Editing an antibody against an archaeal DUF424 protein

The target is a DUF424 family protein from Archaea: MSSMRCEKTGETRMNFIVCAKQGPHANILVVTDADLIGKVIEEGKLQLDLTKKFYQGEEKTKDKVKVMLSTCSHLHLTGKGAVAIGVEMELVNSDKILYVNGVPHAQVIVEN

The starting antibody Fv, numbered sequentially along each chain: VH: EVQLVESGGGLVQPGGSLRLSCAASGFTLNFNKIHWVRQAPGKGLEWVASILLEGGSTSYADSVKGRFTISADTSKNTAYLQMNSLRAEDTAVYYCARDNTSSTTLIRGMAYWGQGTLVTVSS VL: DIQMTQSPSSLSASVGDRVTITCRASQSIGNRLAWYQQKPGKAPKLLIYSASSLYSGVPSRFSGSRSGTDFTLTISSLQPEDFATYYCQQFDIIASKYTFGQGTKVEIK

Computed backbone of the complex, before any changes:
Amino acid sequence: MSSMRCEKTGETRMNFIVCAKQGPHANILVVTDADLIGKVIEEGKLQLDLTKKFYQGEEKTKDKVKVMLSTCSHLHLTGKGAVAIGVEMELVNSDKILYVNGVPHAQVIVEN
Amino acid sequence: EVQLVESGGGLVQPGGSLRLSCAASGFTLNFNKIHWVRQAPGKGLEWVASILLEGGSTSYADSVKGRFTISADTSKNTAYLQMNSLRAEDTAVYYCARDNTSSTTLIRGMAYWGQGTLVTVSS
Amino acid sequence: DIQMTQSPSSLSASVGDRVTITCRASQSIGNRLAWYQQKPGKAPKLLIYSASSLYSGVPSRFSGSRSGTDFTLTISSLQPEDFATYYCQQFDIIASKYTFGQGTKVEIK
């Protein structure tokens, strides 16, 4: 059995792909679980097409994402990890999470 | 309809271990934070630990860090508090609680509480 | 870490009195504060969330307010069922720590 492995420190932090977008009236932050990028998730007529340029961005740790969430007025969160950050920071109502083939998604307008 | 029921309390000697359970009904644990809060006899409320199962987020009060482990099992819709190296000052009623997030308003408060389970640490 | 100082530790009052209980945070926490009522042998009940919002089913004689890092719970006209212990709780969502004040026991004079 030949196996070459990168050493891992056990249960490590999940990374996210983050894109900040400037709209005419609002900042939009798109946060997606890194392992979902490039996938198309479907269930019946519902689709999450994560191949689109809209989801392309830079890899960030959870801690960096938490800081970035505090400064945006519109959030797109896709995946268990991304949505969980939104819940943890009390930005996402868990009763309003949309699921497509078991993949959670939340869009949030942050009001002040 | 949201309910939380603690179990697993009892008498244990110093240095011993005990596992508490918090059985949830009326909601799923996945995206709902669960907290353990304790109250020593005649004393105030003390936050102990919290878990958000999705994303693997856990946190602990300094007084229990390294000795207590919070976890959850989605198949049983139950959260757990594993308590090791127990001390006399860990004697308390232990409550589990959940934040409430309504369909129209995020609520920063623990709206749902169990009845509590008593843990007594004594020789 | 954020420290919560609740005062007074106890007070005596009569039915009909206006009662004021305060909590002070050691640093800014915005509106991330809740108030609870607890009666002996019972779990706490949420009264006020987000510093000033009344939880569902809580009588309107209860109110919460904030001035900077100072938070106040007011009972405008104390009723017999309001004799209990009251706690504040802060929600540090960055550090994920959710500490309580030490409590205020409201007793019959």
């Amino acid at each position: 059995m030949s196996s070459m492995r990168c050493e891992k420190t056990g249960e490590t932090r999940m990374n996210f792909i983050v894109c900040a977008k400037q709209g005419p009236h609002a900042n939009i932050l798109v946060v997606t679980d890194a392992d979902l990028i490039g996938k198309v998730i479907e269930e019946g007529k519902l689709q999450l097409d994560l191949t689109k340029k809209f989801y392309q961005g830079e890899e960030k740790t959870k801690d960096k994402v938490k800081v970035m969430l505090s400064t945006c007025s519109h959030l797109h969160l896709t995946g268990k990890g991304a949505v969980a950050i939104g819940v943890e920071m009390e930005l996402v109502n868990s009763d309003k999470i949309l699921y497509v083939n078991g993949v959670p998604h939340a869009q949030v307008i942050v009001e002040n | 309809e949201v309910q939380l029921v603690e179990s697993g309390g009892g008498l244990v000697q110093p240095g011993g271990s005990l596992r508490l359970s918090c059985a949830a009904s009326g909601f799923t644990l996945n995206f709902n934070k669960i907290h353990w809060v304790r109250q020593a006899p005649g004393k105030g409320l003390e936050w102990v630990a919290s878990i958000l199962l999705e994303g693997g987020s856990t946190s602990y009060a300094d007084s229990v860090k390294g000795r207590f482990t919070i976890s959850a099992d989605t198949s049983k819709n139950t959260a757990y508090l594993q308590m090791n190296s127990l001390r006399a000052e860990d004697t308390a009623v232990y409550y589990c609680a959940r934040d409430n997030t309504s369909s129209t308003t995020l609520i920063r408060g623990m709206a749902y509480w169990g009845q509590g389970t008593l843990v007594t640490v004594s020789s | 870490d954020i420290q919560m100082t609740q005062s007074p530790s106890s007070l005596s009052a009569s039915v009909g009195d206006r009662v004021t209980i305060t909590c002070r945070a050691s640093q800014s926490i915005g509106n991330r504060l809740a108030w609870y009522q607890q009666k002996p042998g019972k779990a706490p009940k949420l009264l006020i969330y987000s510093a000033s919002s009344l939880y569902s089913g809580v009588p309107s004689r209860f109110s919460g307010s904030r001035s900077g890092t100072d938070f106040t719970l007011t009972i405008s006209s104390l009723q017999p069922e309001d004799f209990a212990t009251y706690y504040c709780q802060q929600f540090d969502i960055i550090a994920s720590k959710y500490t309580f004040g030490q409590g205020t026991k409201v007793e019959i004079k």

All structures and binding effects described here are computed, and none has been measured.

Step 1. What happens when heavy-chain p.Thr101Glu, p.Ser102Phe and p.Arg108Leu are made together?

Prediction: The combination is strongly deleterious, and the starting design remains the incumbent, the best so far. All three positions lie in CDR-H3, the third heavy-chain binding loop. Originally, Arg108 rests against target Glu90 and forms a salt bridge with it, the Ser102 backbone hydrogen-bonds to target Asn93, and Thr101 grazes target Asn93, Ser94 and Asp95. The variant cannot be placed reliably on the target. Removing a positive charge and adding a negative one near acidic residues may be responsible, but the replacements cannot be judged separately.

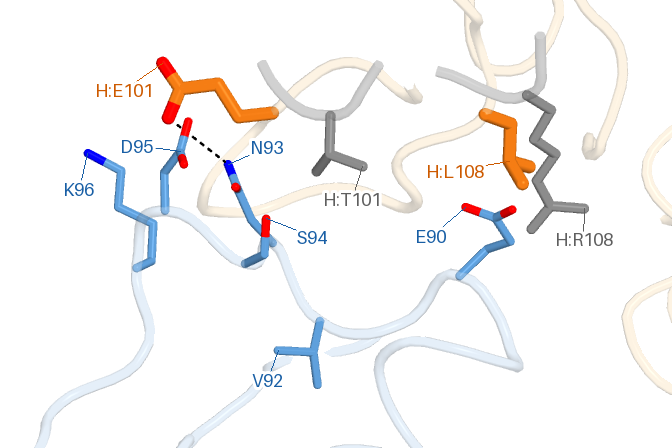
Heavy-chain p.Thr101Glu and p.Arg108Leu near target Glu90, Asn93 and Asp95, with old side chains in gray, new ones in orange and target residues in blue. Each close-up shows one of several predicted models, with close polar atoms joined by dashes; the text follows the consensus of the predictions, so the two can differ.

Step 2. Does heavy-chain p.Ile107Val, in CDR-H3, make a difference?

Prediction: It gives a better predicted binder, which becomes the incumbent. Valine is isoleucine shortened by one carbon. Neither keeps a consistent contact with the target, so the contacts do not explain the gain.

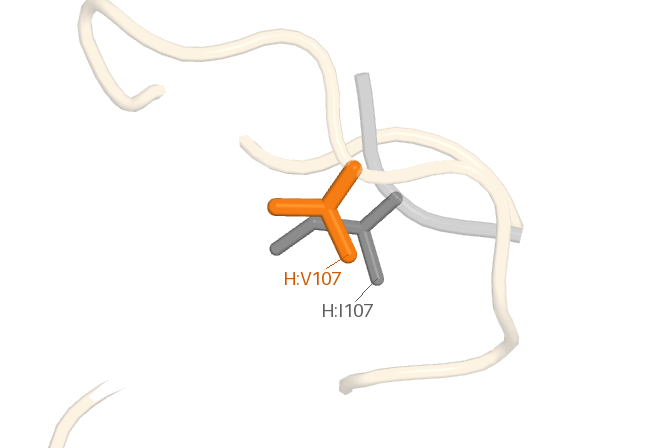
Heavy-chain p.Ile107Val, with no target residue near enough to draw.

Step 3. How does the design fare with heavy-chain p.Glu54Asp, p.Thr101Asn and p.Arg108Tyr?

Prediction: It is far less likely to bind, by the model, and is dropped. In the incumbent, Glu54 of CDR-H2 only brushes target Lys80 and Ala84, and Thr101 brushes target Asn93. Heavy-chain Arg108 does more, lying against target Glu90 and hydrogen-bonding to its backbone. No dependable bound arrangement emerges for the variant. Losing the arginine is a plausible cause, although both steps that remove it also change position 101.

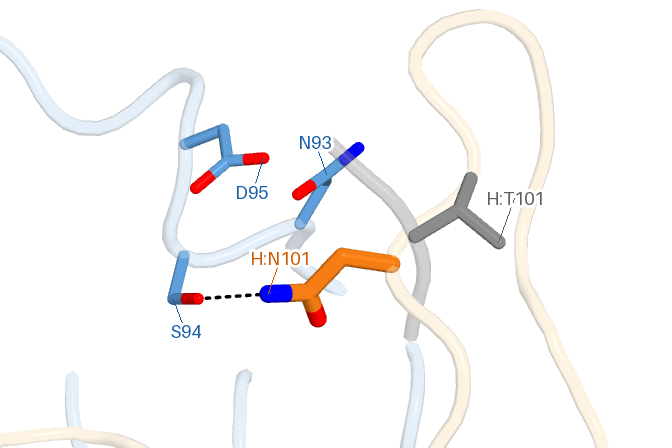
Heavy-chain p.Thr101Asn beside target Asn93, Ser94 and Asp95.

Step 4. What about heavy-chain p.Phe31Tyr, p.Lys33Arg and p.Leu52Phe?

Prediction: These are predicted to be strongly deleterious, so the incumbent stays. In CDR-H1, Phe31 sits in a largely hydrophobic patch of target Val83, Ala84, Val87, Ile97, Tyr99 and Pro104, while Lys33 engages target Glu88 and Glu90. Leu52 of CDR-H2 covers target Ala84, Val87 and Glu88. Each replacement adds bulk, which may crowd a close fit, but the new complex is too uncertain to show this.

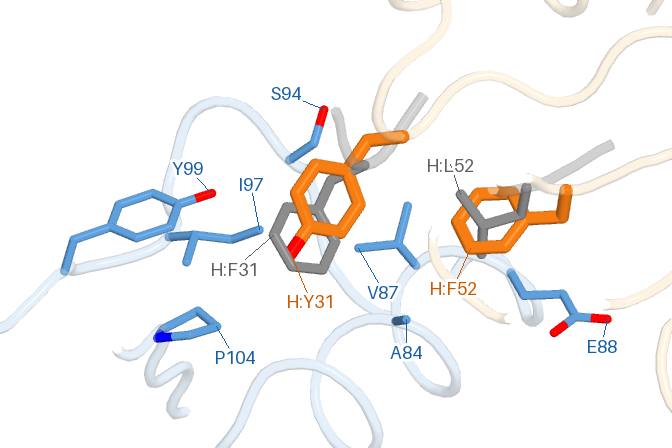
Heavy-chain p.Phe31Tyr and p.Leu52Phe with target Ala84, Val87, Glu88, Ile97 and Tyr99.

Step 5. What does heavy-chain p.Ser103Gly do in CDR-H3?

Prediction: The effect is neutral, and the replacement is not kept. Serine hydrogen-bonds to target Asn93 through its backbone, and glycine does the same, which probably makes the side chain dispensable. New hydrogen bonds join heavy-chain Asn100 to the target Val92 backbone and heavy-chain Thr101 to target Asn93, without a net benefit.

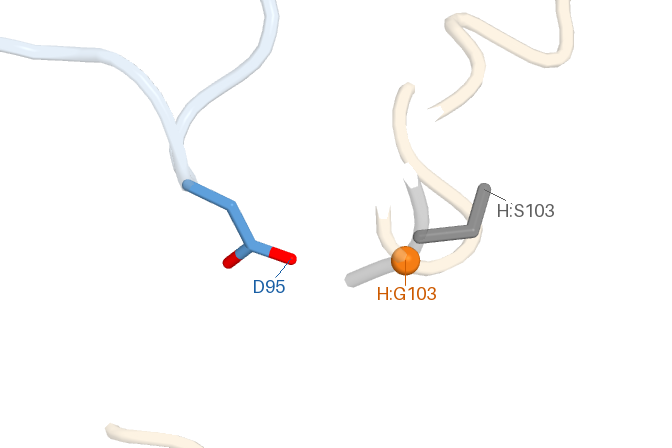
Heavy-chain p.Ser103Gly near target Asp95.

Step 6. How does heavy-chain p.Leu106Lys affect the same loop?

Prediction: The result is a poorer predicted binder, so leucine stays. Leucine lies against target Leu91, Val92 and Asn93. Lysine instead meets target Glu111 and hydrogen-bonds to the backbone of target Asn112. These polar contacts seem a poor exchange for leucine's snug packing.

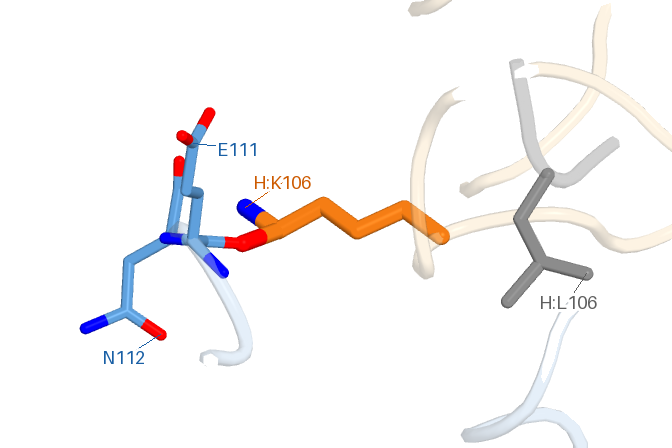
Heavy-chain p.Leu106Lys with target Glu111 and Asn112, the old binder superimposed on the new pose.

Step 7. What does heavy-chain p.Lys33Arg do on its own?

Prediction: Binding becomes far less likely, by the model, and the replacement is rejected. Lysine leans on target Glu88, hydrogen-bonds to its backbone and forms a salt bridge with target Glu90. Arginine preserves the charge, yet no convincing complex results. Its longer side chain and broad, flat tip may not fit where lysine's compact amino group does. This replacement could by itself account for step 4, though that does not clear the other two.

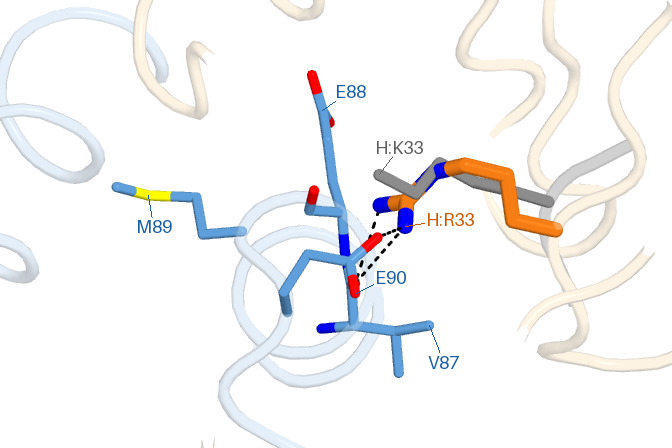
Heavy-chain p.Lys33Arg beside target Val87, Glu88, Met89 and Glu90.

Step 8. What comes of heavy-chain p.Leu106Trp?

Prediction: It is predicted to be deleterious and is left behind. Tryptophan keeps leucine's contacts with target Leu91 and Val92 but trades target Asn93 for Glu90. The design falls back even though heavy-chain Thr101 gains a backbone hydrogen bond to target Asn93 and heavy-chain Arg108 a salt bridge to target Glu90. Together with the lysine result, this suggests a site suited to a medium-sized hydrophobic residue.

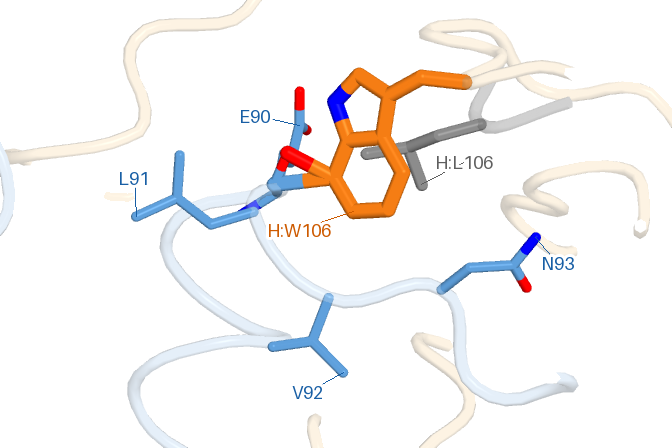
Heavy-chain p.Leu106Trp with target Glu90, Leu91, Val92 and Asn93.

Step 9. How does heavy-chain p.Lys33Thr compare with the incumbent?

Prediction: It makes a poorer predicted binder, and lysine is retained. Threonine has no lasting target contact, so the links from this position to target Glu88 and Glu90 disappear. Heavy-chain Asn32 and Arg108 also lose their hydrogen bonds to the target. Gains elsewhere, including a salt bridge from heavy-chain Glu54 to target Lys80, do not compensate. With arginine also disfavored, the site appears to need lysine's particular combination of charge, reach and shape.

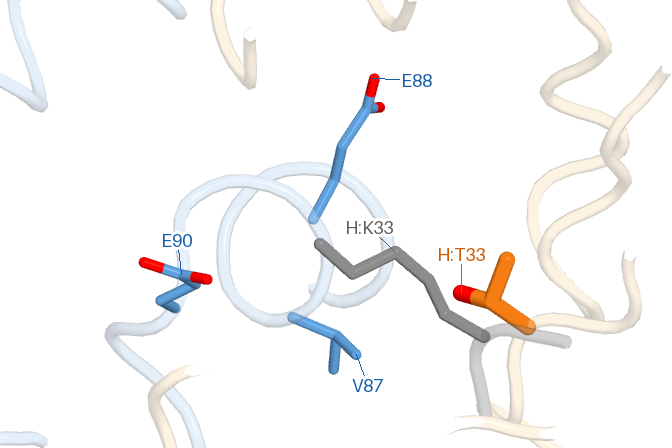
Heavy-chain p.Lys33Thr near target Val87, Glu88 and Glu90.

Step 10. What follows from heavy-chain p.Phe31Tyr and p.Leu106Phe with light-chain p.Phe91Leu?

Prediction: This design is much less likely to bind, by the model, and is discarded. Beforehand, heavy-chain Phe31 fills the hydrophobic patch, heavy-chain Leu106 covers target Leu91 through Asn93, and light-chain Phe91 of CDR-L3 skims target Glu90. Afterward, the antibody's placement is uncertain. A hydroxyl in the patch or a ring at position 106 could be costly, but neither is tested alone.

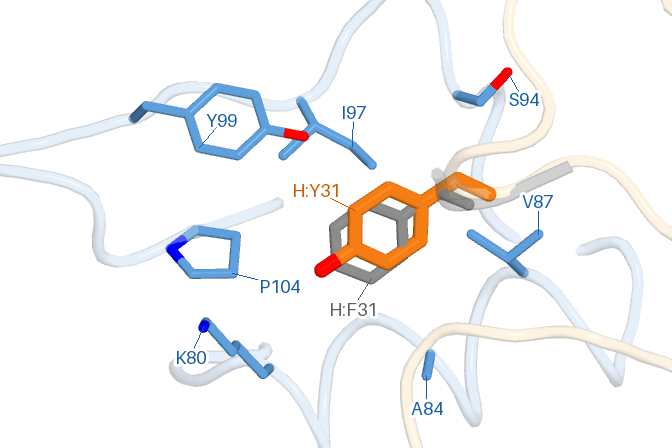
Heavy-chain p.Phe31Tyr among target Ala84, Val87, Ile97, Tyr99 and Pro104.

Step 11. What if heavy-chain p.Phe31Pro and p.Ser57Gly are combined with light-chain p.Ser96Phe?

Prediction: The set is strongly deleterious, leaving the incumbent in place. Both serines, one in CDR-H2 and one in CDR-L3, hydrogen-bond to target Glu88, and neither new residue has a hydroxyl. Proline also removes the aromatic ring from the hydrophobic patch. Any of these losses might matter, and there is no trustworthy model of the new interface to inspect.

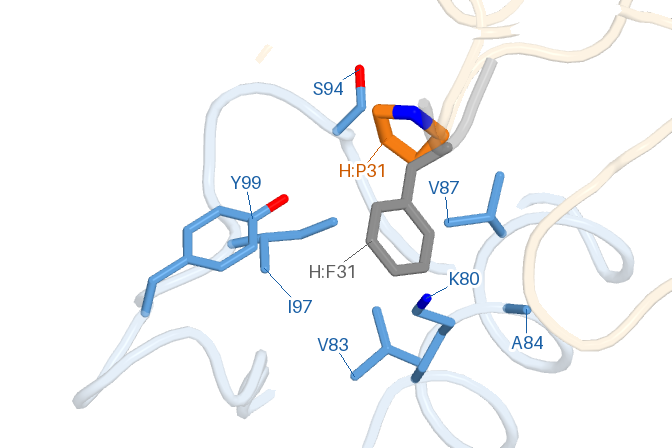
Heavy-chain p.Phe31Pro with target Val83, Ala84, Val87, Ile97 and Tyr99, the variant superimposed on the earlier pose.

Step 12. What is the effect of light-chain p.Ile93Pro, in CDR-L3?

Prediction: This is a far better predicted binder and takes over as the incumbent. Isoleucine touches target Met89 and Glu90. Proline keeps the Met89 contact and adds a backbone hydrogen bond to target Lys66. Its neighbors gain packing too: light-chain Phe91, Ile94 and Ser96 against target Met89, Val67 and Glu88, respectively. Because proline restricts the backbone, it may hold the loop in a shape that matches these target helices.

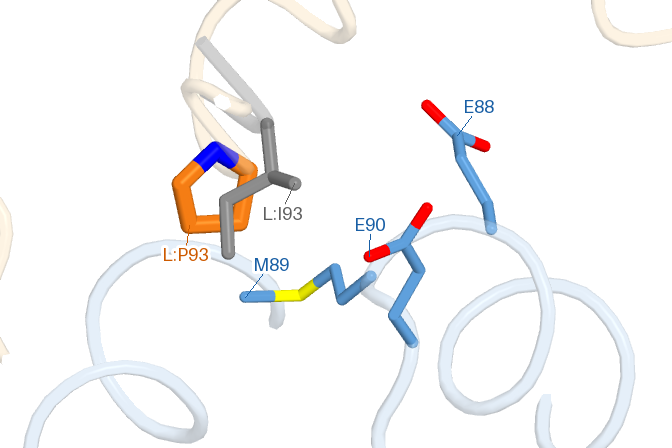
Light-chain p.Ile93Pro beside target Glu88, Met89 and Glu90.

Step 13. How does heavy-chain p.Ser103Gly behave in this new incumbent?

Prediction: Modelled binding is about the same, and serine stays. Here serine only grazes target Asn93 and Asp95, whereas glycine makes a backbone hydrogen bond to target Asn93. The cost of a more flexible loop may offset that bond.

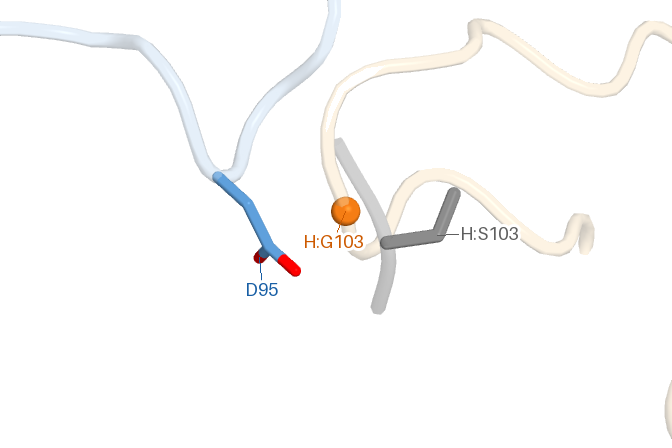
Heavy-chain p.Ser103Gly alongside target Asp95.

Step 14. Where does light-chain p.Tyr98Trp leave the design?

Prediction: It is less likely to bind, by the model, so the incumbent holds. This CDR-L3 tyrosine hydrogen-bonds to target Glu90, which tryptophan hardly contacts. Light-chain Ser96 also loses its packing against target Glu88, though heavy-chain Phe31 gains a backbone hydrogen bond to target Ser94. The tyrosine hydroxyl is probably better placed for the glutamate than tryptophan's ring nitrogen.

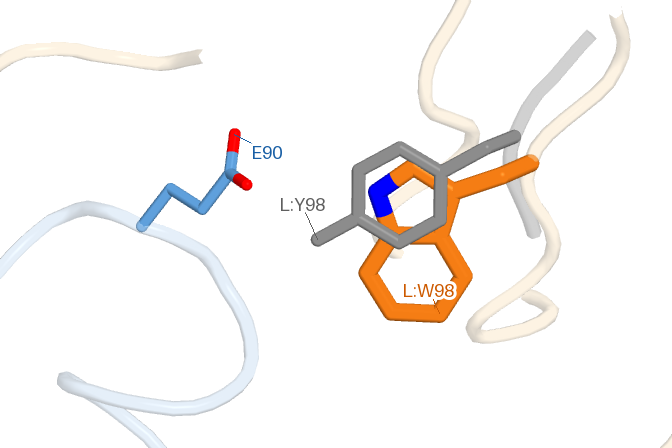
Light-chain p.Tyr98Trp next to target Glu90.

Step 15. What changes with heavy-chain p.Ser57Tyr?

Prediction: The replacement is predicted to be neutral and is not adopted. Serine's hydrogen bond to target Glu88 gives way to packing against target Lys62, Ala84 and Glu88. Heavy-chain Phe31 and Glu54 gain contact with target Lys80, while heavy-chain Leu106 and Arg108 and light-chain Ser96 each lose some packing. The gains and losses appear to cancel.

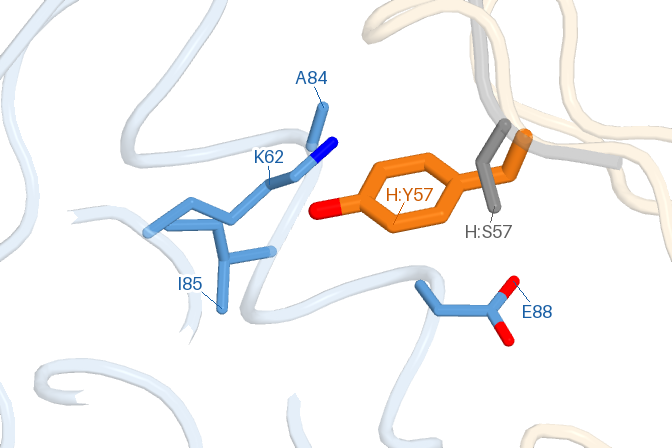
Heavy-chain p.Ser57Tyr with target Lys62, Ala84, Ile85 and Glu88.

Step 16. What do heavy-chain p.Asn32Lys, p.Asn100Asp and p.Ser103Gly do together?

Prediction: They are predicted to be beneficial, and all three enter the incumbent. In CDR-H1, position 32 exchanges a hydrogen bond to target Ser94 for a salt bridge with target Asp95. In CDR-H3, position 100 has no stable target contact before or after, and Gly103 again bonds to target Asn93 through its backbone. A close approach of like charges, heavy-chain Asp99 and target Glu90, also disappears. Glycine alone is neutral, so the salt bridge is a tempting explanation, but its effect cannot be separated from that of the aspartate or the combination.

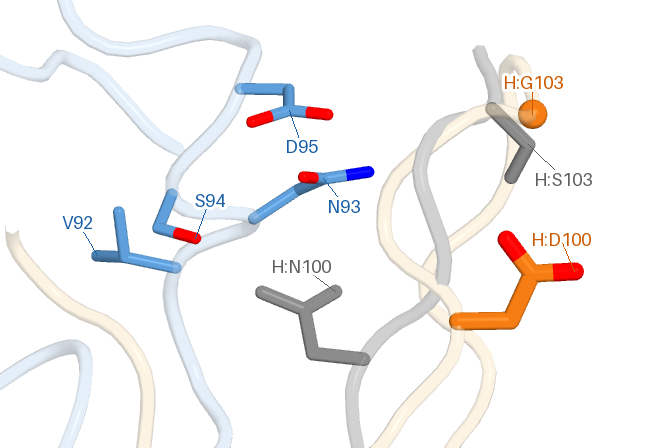
Heavy-chain p.Ser103Gly and p.Asn100Asp near target Val92, Asn93, Ser94 and Asp95.

The best design overall carries heavy-chain p.Asn32Lys, p.Asn100Asp, p.Ser103Gly and p.Ile107Val with light-chain p.Ile93Pro. It is a far better predicted binder than the start, with a confidently modelled interface.

Its sequence is: VH: EVQLVESGGGLVQPGGSLRLSCAASGFTLNFKKIHWVRQAPGKGLEWVASILLEGGSTSYADSVKGRFTISADTSKNTAYLQMNSLRAEDTAVYYCARDDTSGTTLVRGMAYWGQGTLVTVSS VL: DIQMTQSPSSLSASVGDRVTITCRASQSIGNRLAWYQQKPGKAPKLLIYSASSLYSGVPSRFSGSRSGTDFTLTISSLQPEDFATYYCQQFDPIASKYTFGQGTKVEIK

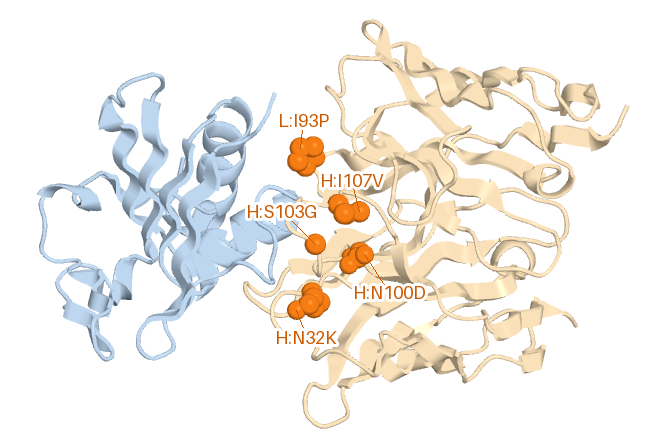
The whole final complex, with the target in pale blue, the binder in pale orange and side chains that differ from the start as orange spheres.

What does this target want from a binder? The predictions favor well-placed partners for target Glu88 and Glu90: lysine at heavy-chain 33 and tyrosine at light-chain 98, probably helped by heavy-chain Arg108 and light-chain Ser96. They favor leucine at heavy-chain 106 against target Leu91, and proline at light-chain 93 beside target Met89 and Lys66. Heavy-chain Phe31 and Leu52 cover the hydrophobic surface around target Ala84, though they are only ever replaced in groups. Valine at heavy-chain 107 helps without steady contact, and lysine at heavy-chain 32, facing target Asp95, belongs to a favorable combination.

Heavy-chain 57 tolerates tyrosine, and heavy-chain 103 tolerates glycine. The predictions argue against arginine or threonine at heavy-chain 33, lysine or tryptophan at heavy-chain 106, tryptophan at light-chain 98, and combinations that replace heavy-chain Phe31 or Arg108. Around the two target glutamates, even a replacement that preserves charge or aromatic character can weaken predicted binding.